Mutations in a nanobody directed at a carrier domain-containing protein

The site on this carrier domain-containing protein from Gammaproteobacteria posed a mixed chemical problem. Its helices and loops placed methionine, isoleucine and leucine side chains among glutamates and aspartates, so a binder had to cover nonpolar surface beside negative charges that are costly to remove from water. All structures and binding effects described here were predicted by computation, and none was measured in a laboratory.

Target sequence: MVTSIEQTLLDMLRKHINDGRMLAVDTDFVSGLGLESIQVMEFIMEVEEQFDIAIDLDTLSNVRSVDGLAAVVAKATGGVS

Starting nanobody (VHH) sequence: QVQLVESGGGLVQPGGSLRLSCAASGSIGGFNYMGWYRQAPGEQRESVASMSYDGLAFYADSVKGRFTISRDNAKNTVALQMNSLKPEDTAVYYCHARRTSGGRARNYWGQGTQVTVSS

Computed backbone of the complex, before any changes:
């Protein structure tokens, strides 16, 4: 089941990858999708703006796919009270 | 107020080199990213190179191997060494800095410096 955050990220990613291929939440941005490292960095910046969040550098170094990024976004937007 | 001031642009022959520099003023803290974007006439602005505070460098494939980004966190400066320049590198180059604090991301832009590569 794709989460709401995951679907939003897939929709945003589709704007960068518009060749008709299926996008999965677990596909590595670089090795699987062929994105340049700077494109991944820019995508993450777009995500920060979309969700009005800040992703710290330690967390960012472990983000490789939509599902990993969605987990970070969920933590940052949902909070832990 | 944060101000970004670029320098080092100019006219150069193909195969030549230029070094762009950018200094940020009016900020006490550092920036999560500092880097360079460029825009040629009639085209969209595109990212060229960026460097994280921790020194991780990111490059567009079109410049990888020819351009080298560096930064000095103590001075809040970023530089772009541009070697083996080609006519397609002709553009206005913009310094960019991004700071993430208080749960908000803020982007800062310089006014741009012209780089022209012409035979």
């Amino acid at each position: 089941m794709v989460t709401s955050i995951e679907q939003t990220l897939l929709d945003m990613l589709r704007k960068h990858i518009n060749d008709g291929r299926m996008l999965a939440v677990d596909t590595d941005f670089v090795s699987g999708l062929g994105l340049e490292s700077i494109q991944v960095m820019e995508f993450i910046m777009e995500v920060e703006e979309q969700f009005d969040i800040a992703i710290d550098l330690d967390t960012l170094s472990n983000v490789r796919s939509v599902d990993g990024l969605a987990a970070v976004v969920a933590k940052a937007t949902g909070g832990v009270s | 107020q944060v101000q970004l001031v670029e320098s080092g642009g100019g006219l150069v022959q193909p195969g030549g080199s230029l070094r762009l520099s950018c200094a940020a003023s009016g900020s006490i803290g550092g920036f999560n990213y500092m880097g360079w974007y460029r825009q040629a006439p009639g085209e969209q602005r595109e990212s060229v190179a960026s460097m994280s505070y921790d020194g991780l460098a990111f490059y567009a494939d079109s410049v990888k191997g020819r351009f080298t980004i560096s930064r000095d966190n103590a001075k809040n400066t970023v530089a772009l060494q541009m070697n083996s320049l080609k006519p397609e590198d002709t553009a206005v180059y913009y310094c960019h800095a991004r700071r993430t604090s208080g749960g908000r991301a803020r982007n800062y832009w310089g006014q741009g410096t012209q780089v022209t590569v012409s035979s």

Numbering is sequential along each chain and follows no antibody scheme. Residues belong to the binder unless identified as the target's. Each mutant was made from and compared with the baseline, the best design up to that point.

1. The predicted grip of the R98D/G103F mutant on the target loosened. In the starting design, R98 in CDR3 formed salt bridges with target E48 and E49, lay against target M45 and hydrogen-bonded to its backbone. G103 only grazed target D52, I53 and A54. The mutant could not be placed reliably, but an aspartate at 98 would plausibly be repelled by the glutamates that had attracted arginine. The starting design remained the baseline.

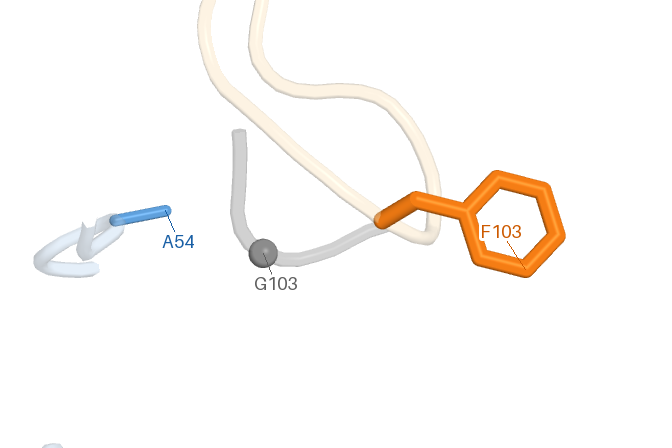
G103F near target A54, superimposed on the baseline pose, with the old residue in gray, the new in orange and the target in blue. Each close-up shows one of several predicted models, with close polar atoms joined by dashes; the text goes by what most predictions agree on, which may be fewer bonds.

2. Y33V/Y53L was predicted to render the binder less potent at binding the target than the baseline. Y33 in CDR1 had covered a nonpolar patch of target M41, M45 and L60, whereas Y53 in CDR2 scarcely reached target L57. No dependable structure of the complex emerged. Valine may have been too short for that patch, although its effect was not separated from that of Y53L. Neither mutation was kept.

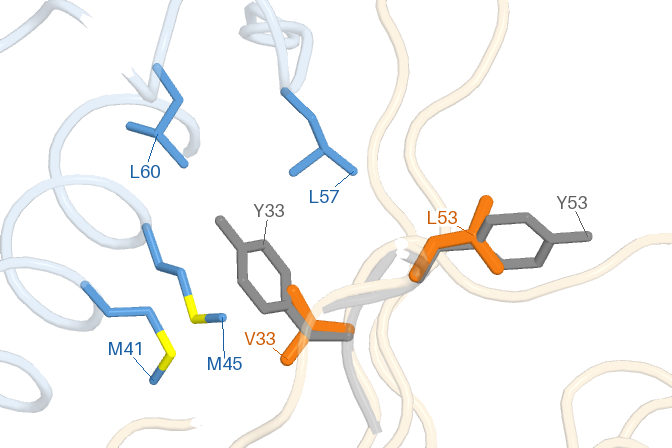
Y33V/Y53L overlaid on the baseline pose, with target M41, M45, L57 and L60.

3. G103Q/N107V probably impaired binding, according to the prediction, and was discarded. N107 in CDR3 had hydrogen-bonded to target E49, which a valine side chain cannot do. Glutamine added bulk where G103 had skimmed the target's D52–A54 loop. Either change could have contributed, and the mutant's binding geometry was too uncertain to distinguish them.

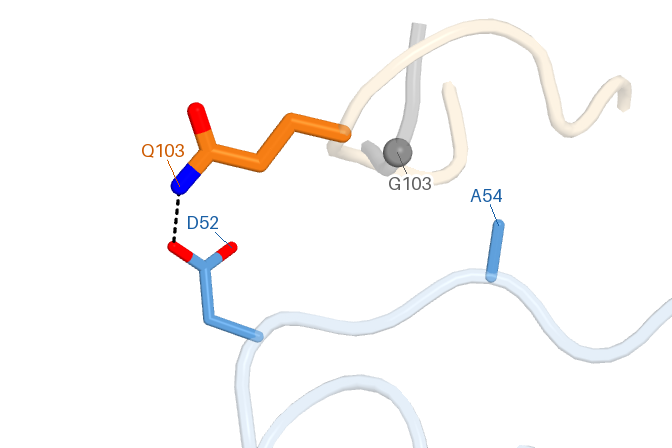
G103Q beside target D52 and A54.

4. With S50D/A105V, the computed affinity of the binder for the target fell. S50 in CDR2 had rested against target M41, and A105 in CDR3 had made marginal contact with target E48. The new contacts could not be established. A carboxylate beside a methionine, on an already acidic surface, was a plausible liability, though the larger valine may also have mattered. The baseline was unchanged.

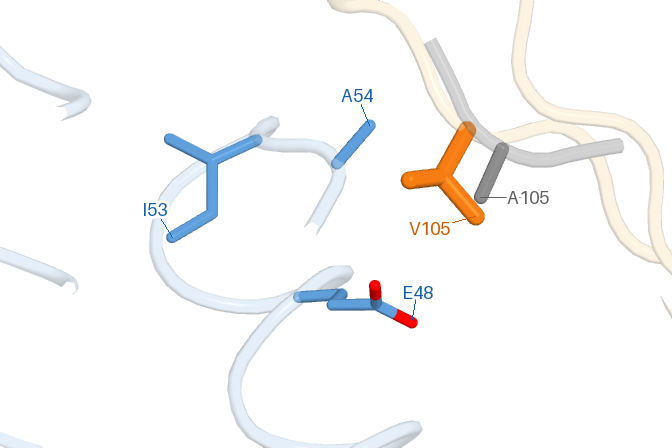
A105V with target E48, I53 and A54.

5. The computational annotation for F58V/R98N was affinity-reducing. F58 in CDR2 had lain across target S37, I38 and M41, while R98 had engaged target M45, E48 and E49. Both replacements were shorter, and asparagine lacked the charge needed for salt bridges. Separate parts of the interface may thus have weakened together, although no trustworthy pose was available to show it. The pair was dropped.

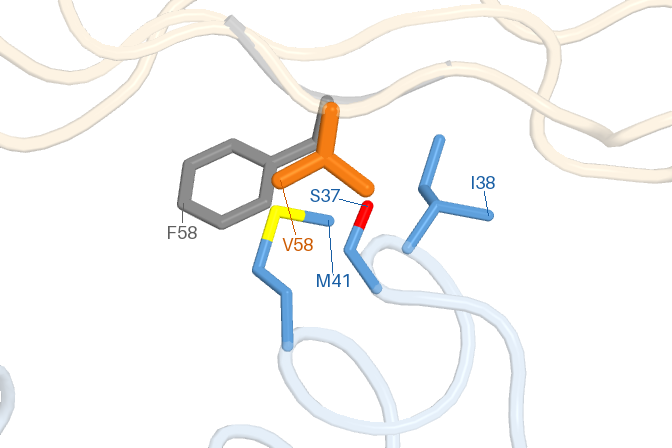
F58V superimposed on the baseline pose, with target S37, I38 and M41.

6. F58D/G103S modified the binder, and its predicted affinity fell. The mutant's position on the target was unresolved. Aspartate would have put a charge where the phenyl ring had covered target I38 and M41, which is generally unfavorable. Serine at 103 was a smaller change at a glancing contact, but its share was unknown. The starting design was retained.

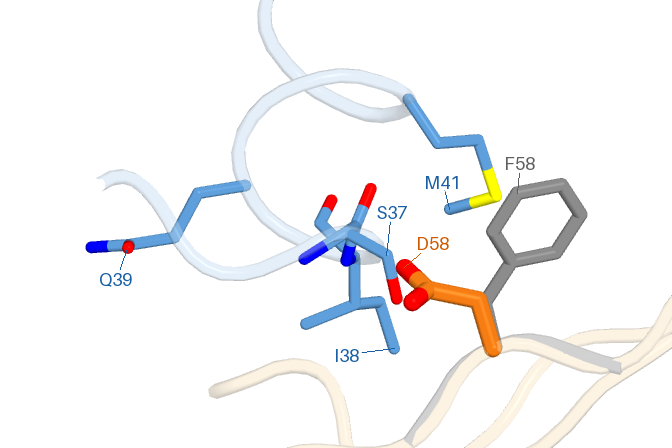
F58D overlaid on the baseline pose, with target S37, I38, Q39 and M41.

7. The modelled grip of the Y59F/R98M mutant loosened, and it was not carried forward. Y59 in CDR2, at the fringe of target E36, S37 and I38, lost only a hydroxyl group. Methionine preserved much of the length of R98 but could not form its salt bridges with target E48 and E49. This suggested that nonpolar bulk was insufficient at 98, an inference limited by the accompanying mutation and the lack of a reliable complex.

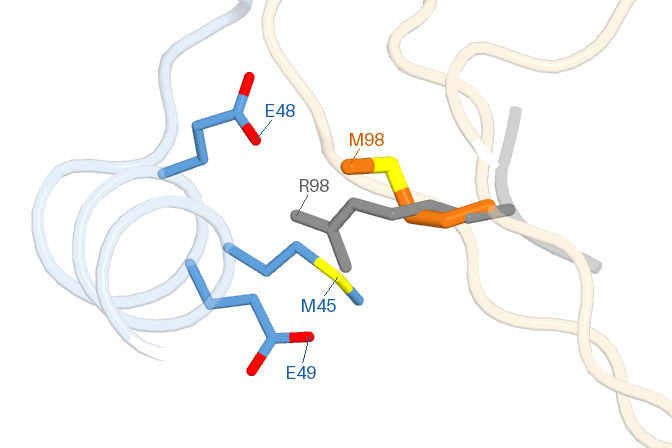
R98M with target M45, E48 and E49.

8. N32D/F58L was predicted to render the binder far more potent at binding than the baseline. Position 32 in CDR1 had no consistent target contact before or after, and L58 touched the same target residues as F58, namely S37, I38 and M41. The differences appeared elsewhere. R98 gained a hydrogen bond to the backbone of target I55, R104 settled against target D52, and A105 against target E48. Meanwhile, S52 left target L57, and R98 lost its salt bridge with target E49. The smaller leucine may have allowed the binder to reseat and bring CDR3 closer, but an indirect effect of D32 could not be excluded. This mutant became the baseline.

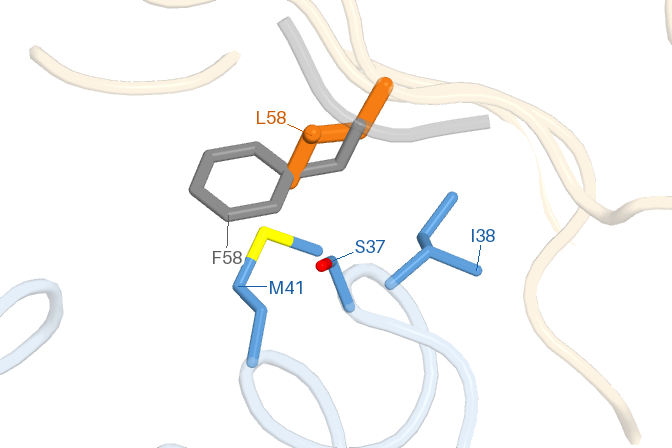
F58L with target S37, I38 and M41.

9. Y33L/N107F probably improved binding, as modelled. Y33 had by then contacted target M41, M45, L57 and L60, of which L33 kept only the methionines. F107 exchanged the hydrogen bond between N107 and target E49 for packing against target M45, E48 and E49, and S50 drew away from target M41. A phenyl ring can cover both a methionine and the methylene groups of glutamates, which may have outweighed the lost contacts, although neither mutation was tested alone. Both were carried forward, making the baseline N32D/Y33L/F58L/N107F.

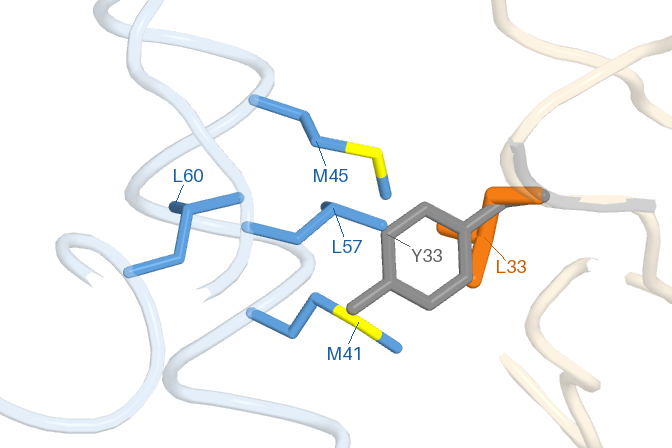
Y33L with target M41, M45, L57 and L60.

10. With G29L/Y53S, the predicted affinity stayed about where it was. Neither position 29 in CDR1 nor position 53 in CDR2 engaged the target persistently, before or after mutation. That probably explained why such large changes in side-chain size were tolerated. The baseline was kept.

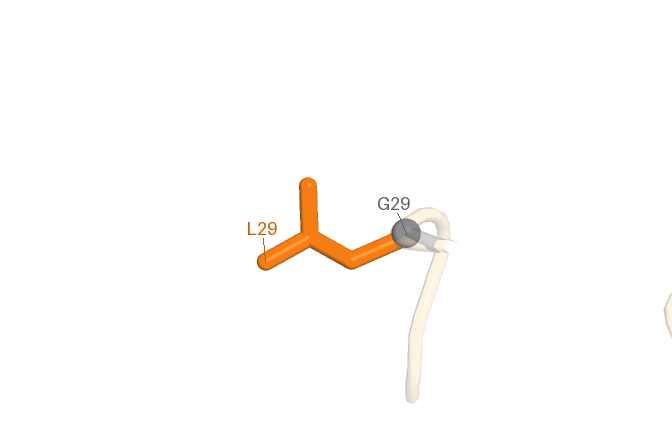
G29L, with no target residue near enough to be drawn.

11. The computational annotation for Y53S/T100V was essentially affinity-neutral. Position 53 again made no lasting contact, and V100 in CDR3 lay against target A54 as T100 had. Threonine and valine are similar in shape, so this contact appeared not to need the hydroxyl group. Neither mutation was adopted.

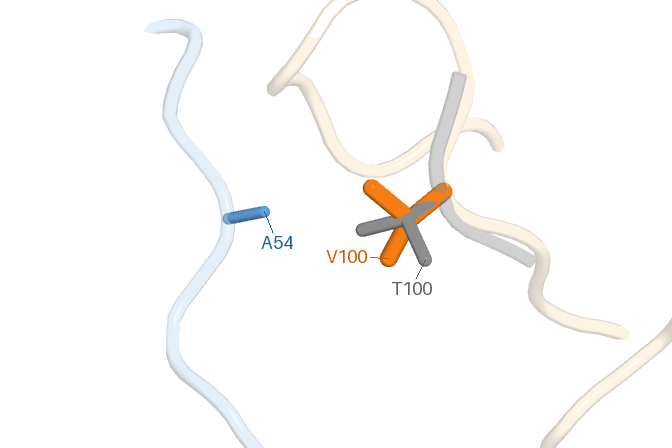
T100V beside target A54.

12. The binder was modified through S50L/R104Y, and its computed affinity held roughly steady. L50 pressed against target I38, whereas S50 had only brushed target I38 and M41. Y104 stayed against target D52 but lacked the salt bridge that R104 made in this baseline. L33 also shifted from target M41 and M45 to target L57. The gains and losses may have cancelled, or each may have mattered little. The baseline stood.

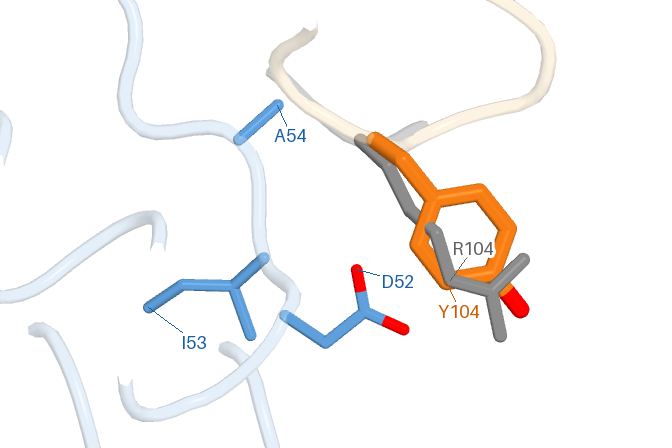
R104Y with target D52, I53 and A54.

13. The predicted grip of the L33Y/R98K mutant loosened. The restored tyrosine again reached target M41, M45, L57 and L60, and S50 regained target M41. K98 preserved the salt bridge with target E48 and the hydrogen bond to the backbone of target I55, but lost arginine's packing against target M45. The baseline's contacts of D32 with target L57 and of H96 with target M45 also disappeared. Lysine may have been a poor substitute for arginine's flat guanidinium group, or tyrosine may have displaced its neighbors. The mutant was set aside.

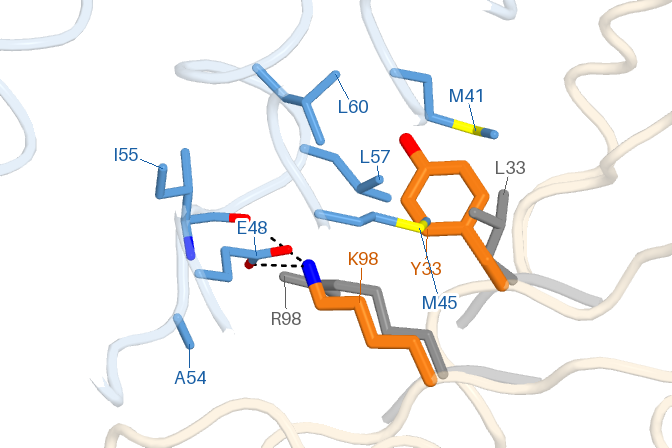
L33Y/R98K with target M41, M45, E48, A54, I55, L57 and L60.

14. L33I/R106Q was predicted to leave the binder about as potent at binding as the baseline. I33 contacted target L57 in place of target M41 and M45. In CDR3, Q106 gave up the salt bridge between R106 and target D52 and found no stable partner. Position 33 seemed able to use either part of the nonpolar patch, and the bridge may have been dispensable because R104 also paired with target D52. The mutations were not retained.

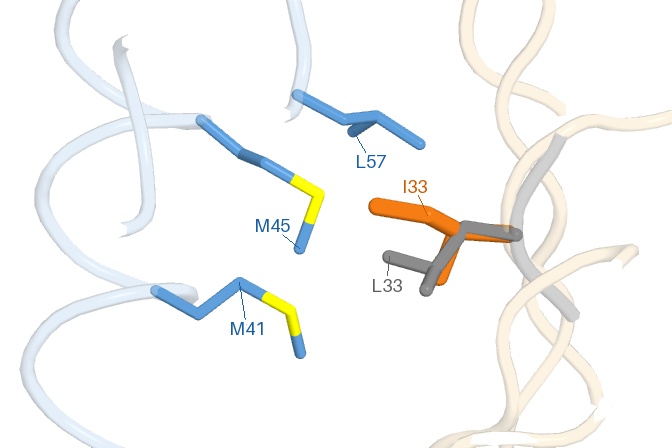
L33I with target M41, M45 and L57.

15. G29F/G103N probably made little difference to predicted binding. Position 29 still formed no regular contact. G103 in this baseline made a backbone-to-backbone hydrogen bond with target A54, and N103 preserved it, as might be expected of an interaction that uses no side chain. Glycine was therefore apparently not required at 103 in this background. The baseline did not change.

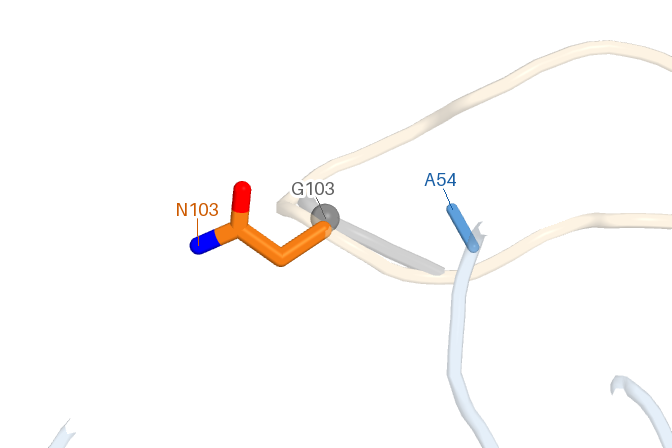
G103N beside target A54.

16. With R98S/F107S, the modelled affinity fell sharply. R98 had tied together target M45, E48 and the I55 backbone, while F107 had covered target M45, E48 and E49. No credible bound arrangement was obtained. Small, neutral serines could supply neither the charge nor the broad surfaces of these residues, so the mutant probably lost much of its hold around target M45 and E48. It was rejected.

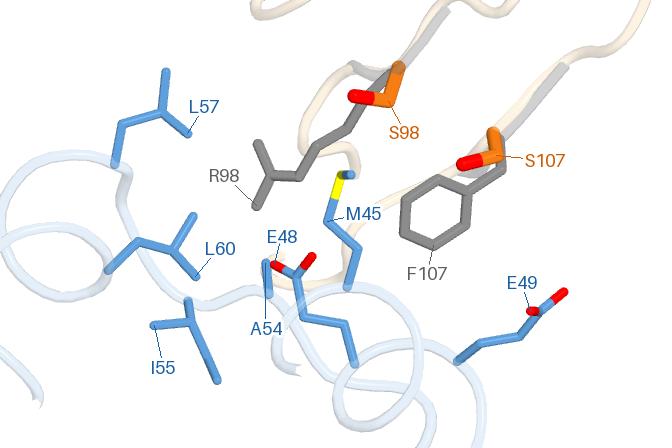
R98S/F107S superimposed on the baseline pose, with target M45, E48, E49, A54, I55, L57 and L60.

17. The computational annotation for L58V/F107L was affinity-reducing. V58 still touched target S37, I38 and M41, while L107 kept target M45 and E49 but no longer reached target E48. H96 also lost contact with target M45, and R106 its salt bridge with target D52. Both replacements were nonpolar but smaller, suggesting that size and shape mattered at one or both positions. Neither was carried forward.

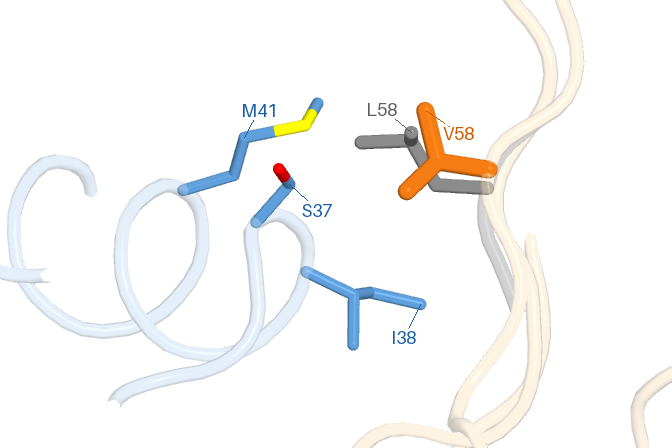
L58V with target S37, I38 and M41.

The best design overall was N32D/Y33L/F58L/N107F, from mutant 9. It was predicted to bind far better than the starting nanobody, and its interface was modelled with moderate confidence.

Final sequence: QVQLVESGGGLVQPGGSLRLSCAASGSIGGFDLMGWYRQAPGEQRESVASMSYDGLALYADSVKGRFTISRDNAKNTVALQMNSLKPEDTAVYYCHARRTSGGRARFYWGQGTQVTVSS

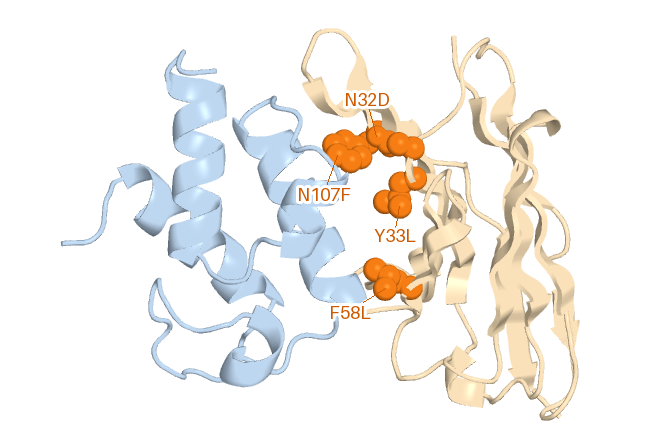
The final complex, with the target in pale blue, the binder in pale orange and side chains that differ from the start as orange spheres.

The predictions favored a binder that covered the target's nonpolar helical surface while answering the neighboring acids with a well-placed arginine. R98 combined packing against target M45, a salt bridge with target E48 and a hydrogen bond to the backbone of target I55. Every mutant that replaced it fared worse, including the one with lysine. The favored nonpolar residues were phenylalanine at 107, over target M45, E48 and E49, leucine at 58, over target I38 and M41, and an aliphatic side chain such as leucine or isoleucine at 33. Because mutations came in pairs, these individual preferences remained inferences, as did any benefit from D32.

Supporting contacts came from the backbones of G103 and A105, hydrogen-bonded to target A54 and I53 respectively, and from framework Y37 and S47 at target E42, which were never varied. Positions 29, 53, 100 and 103 tolerated the substitutions tried in the final background, as did 104 and 106 when changed separately. The predictions argued against aspartate at 50, 58 or 98, against valine at 58, and against shrinking the side chains at 98 and 107.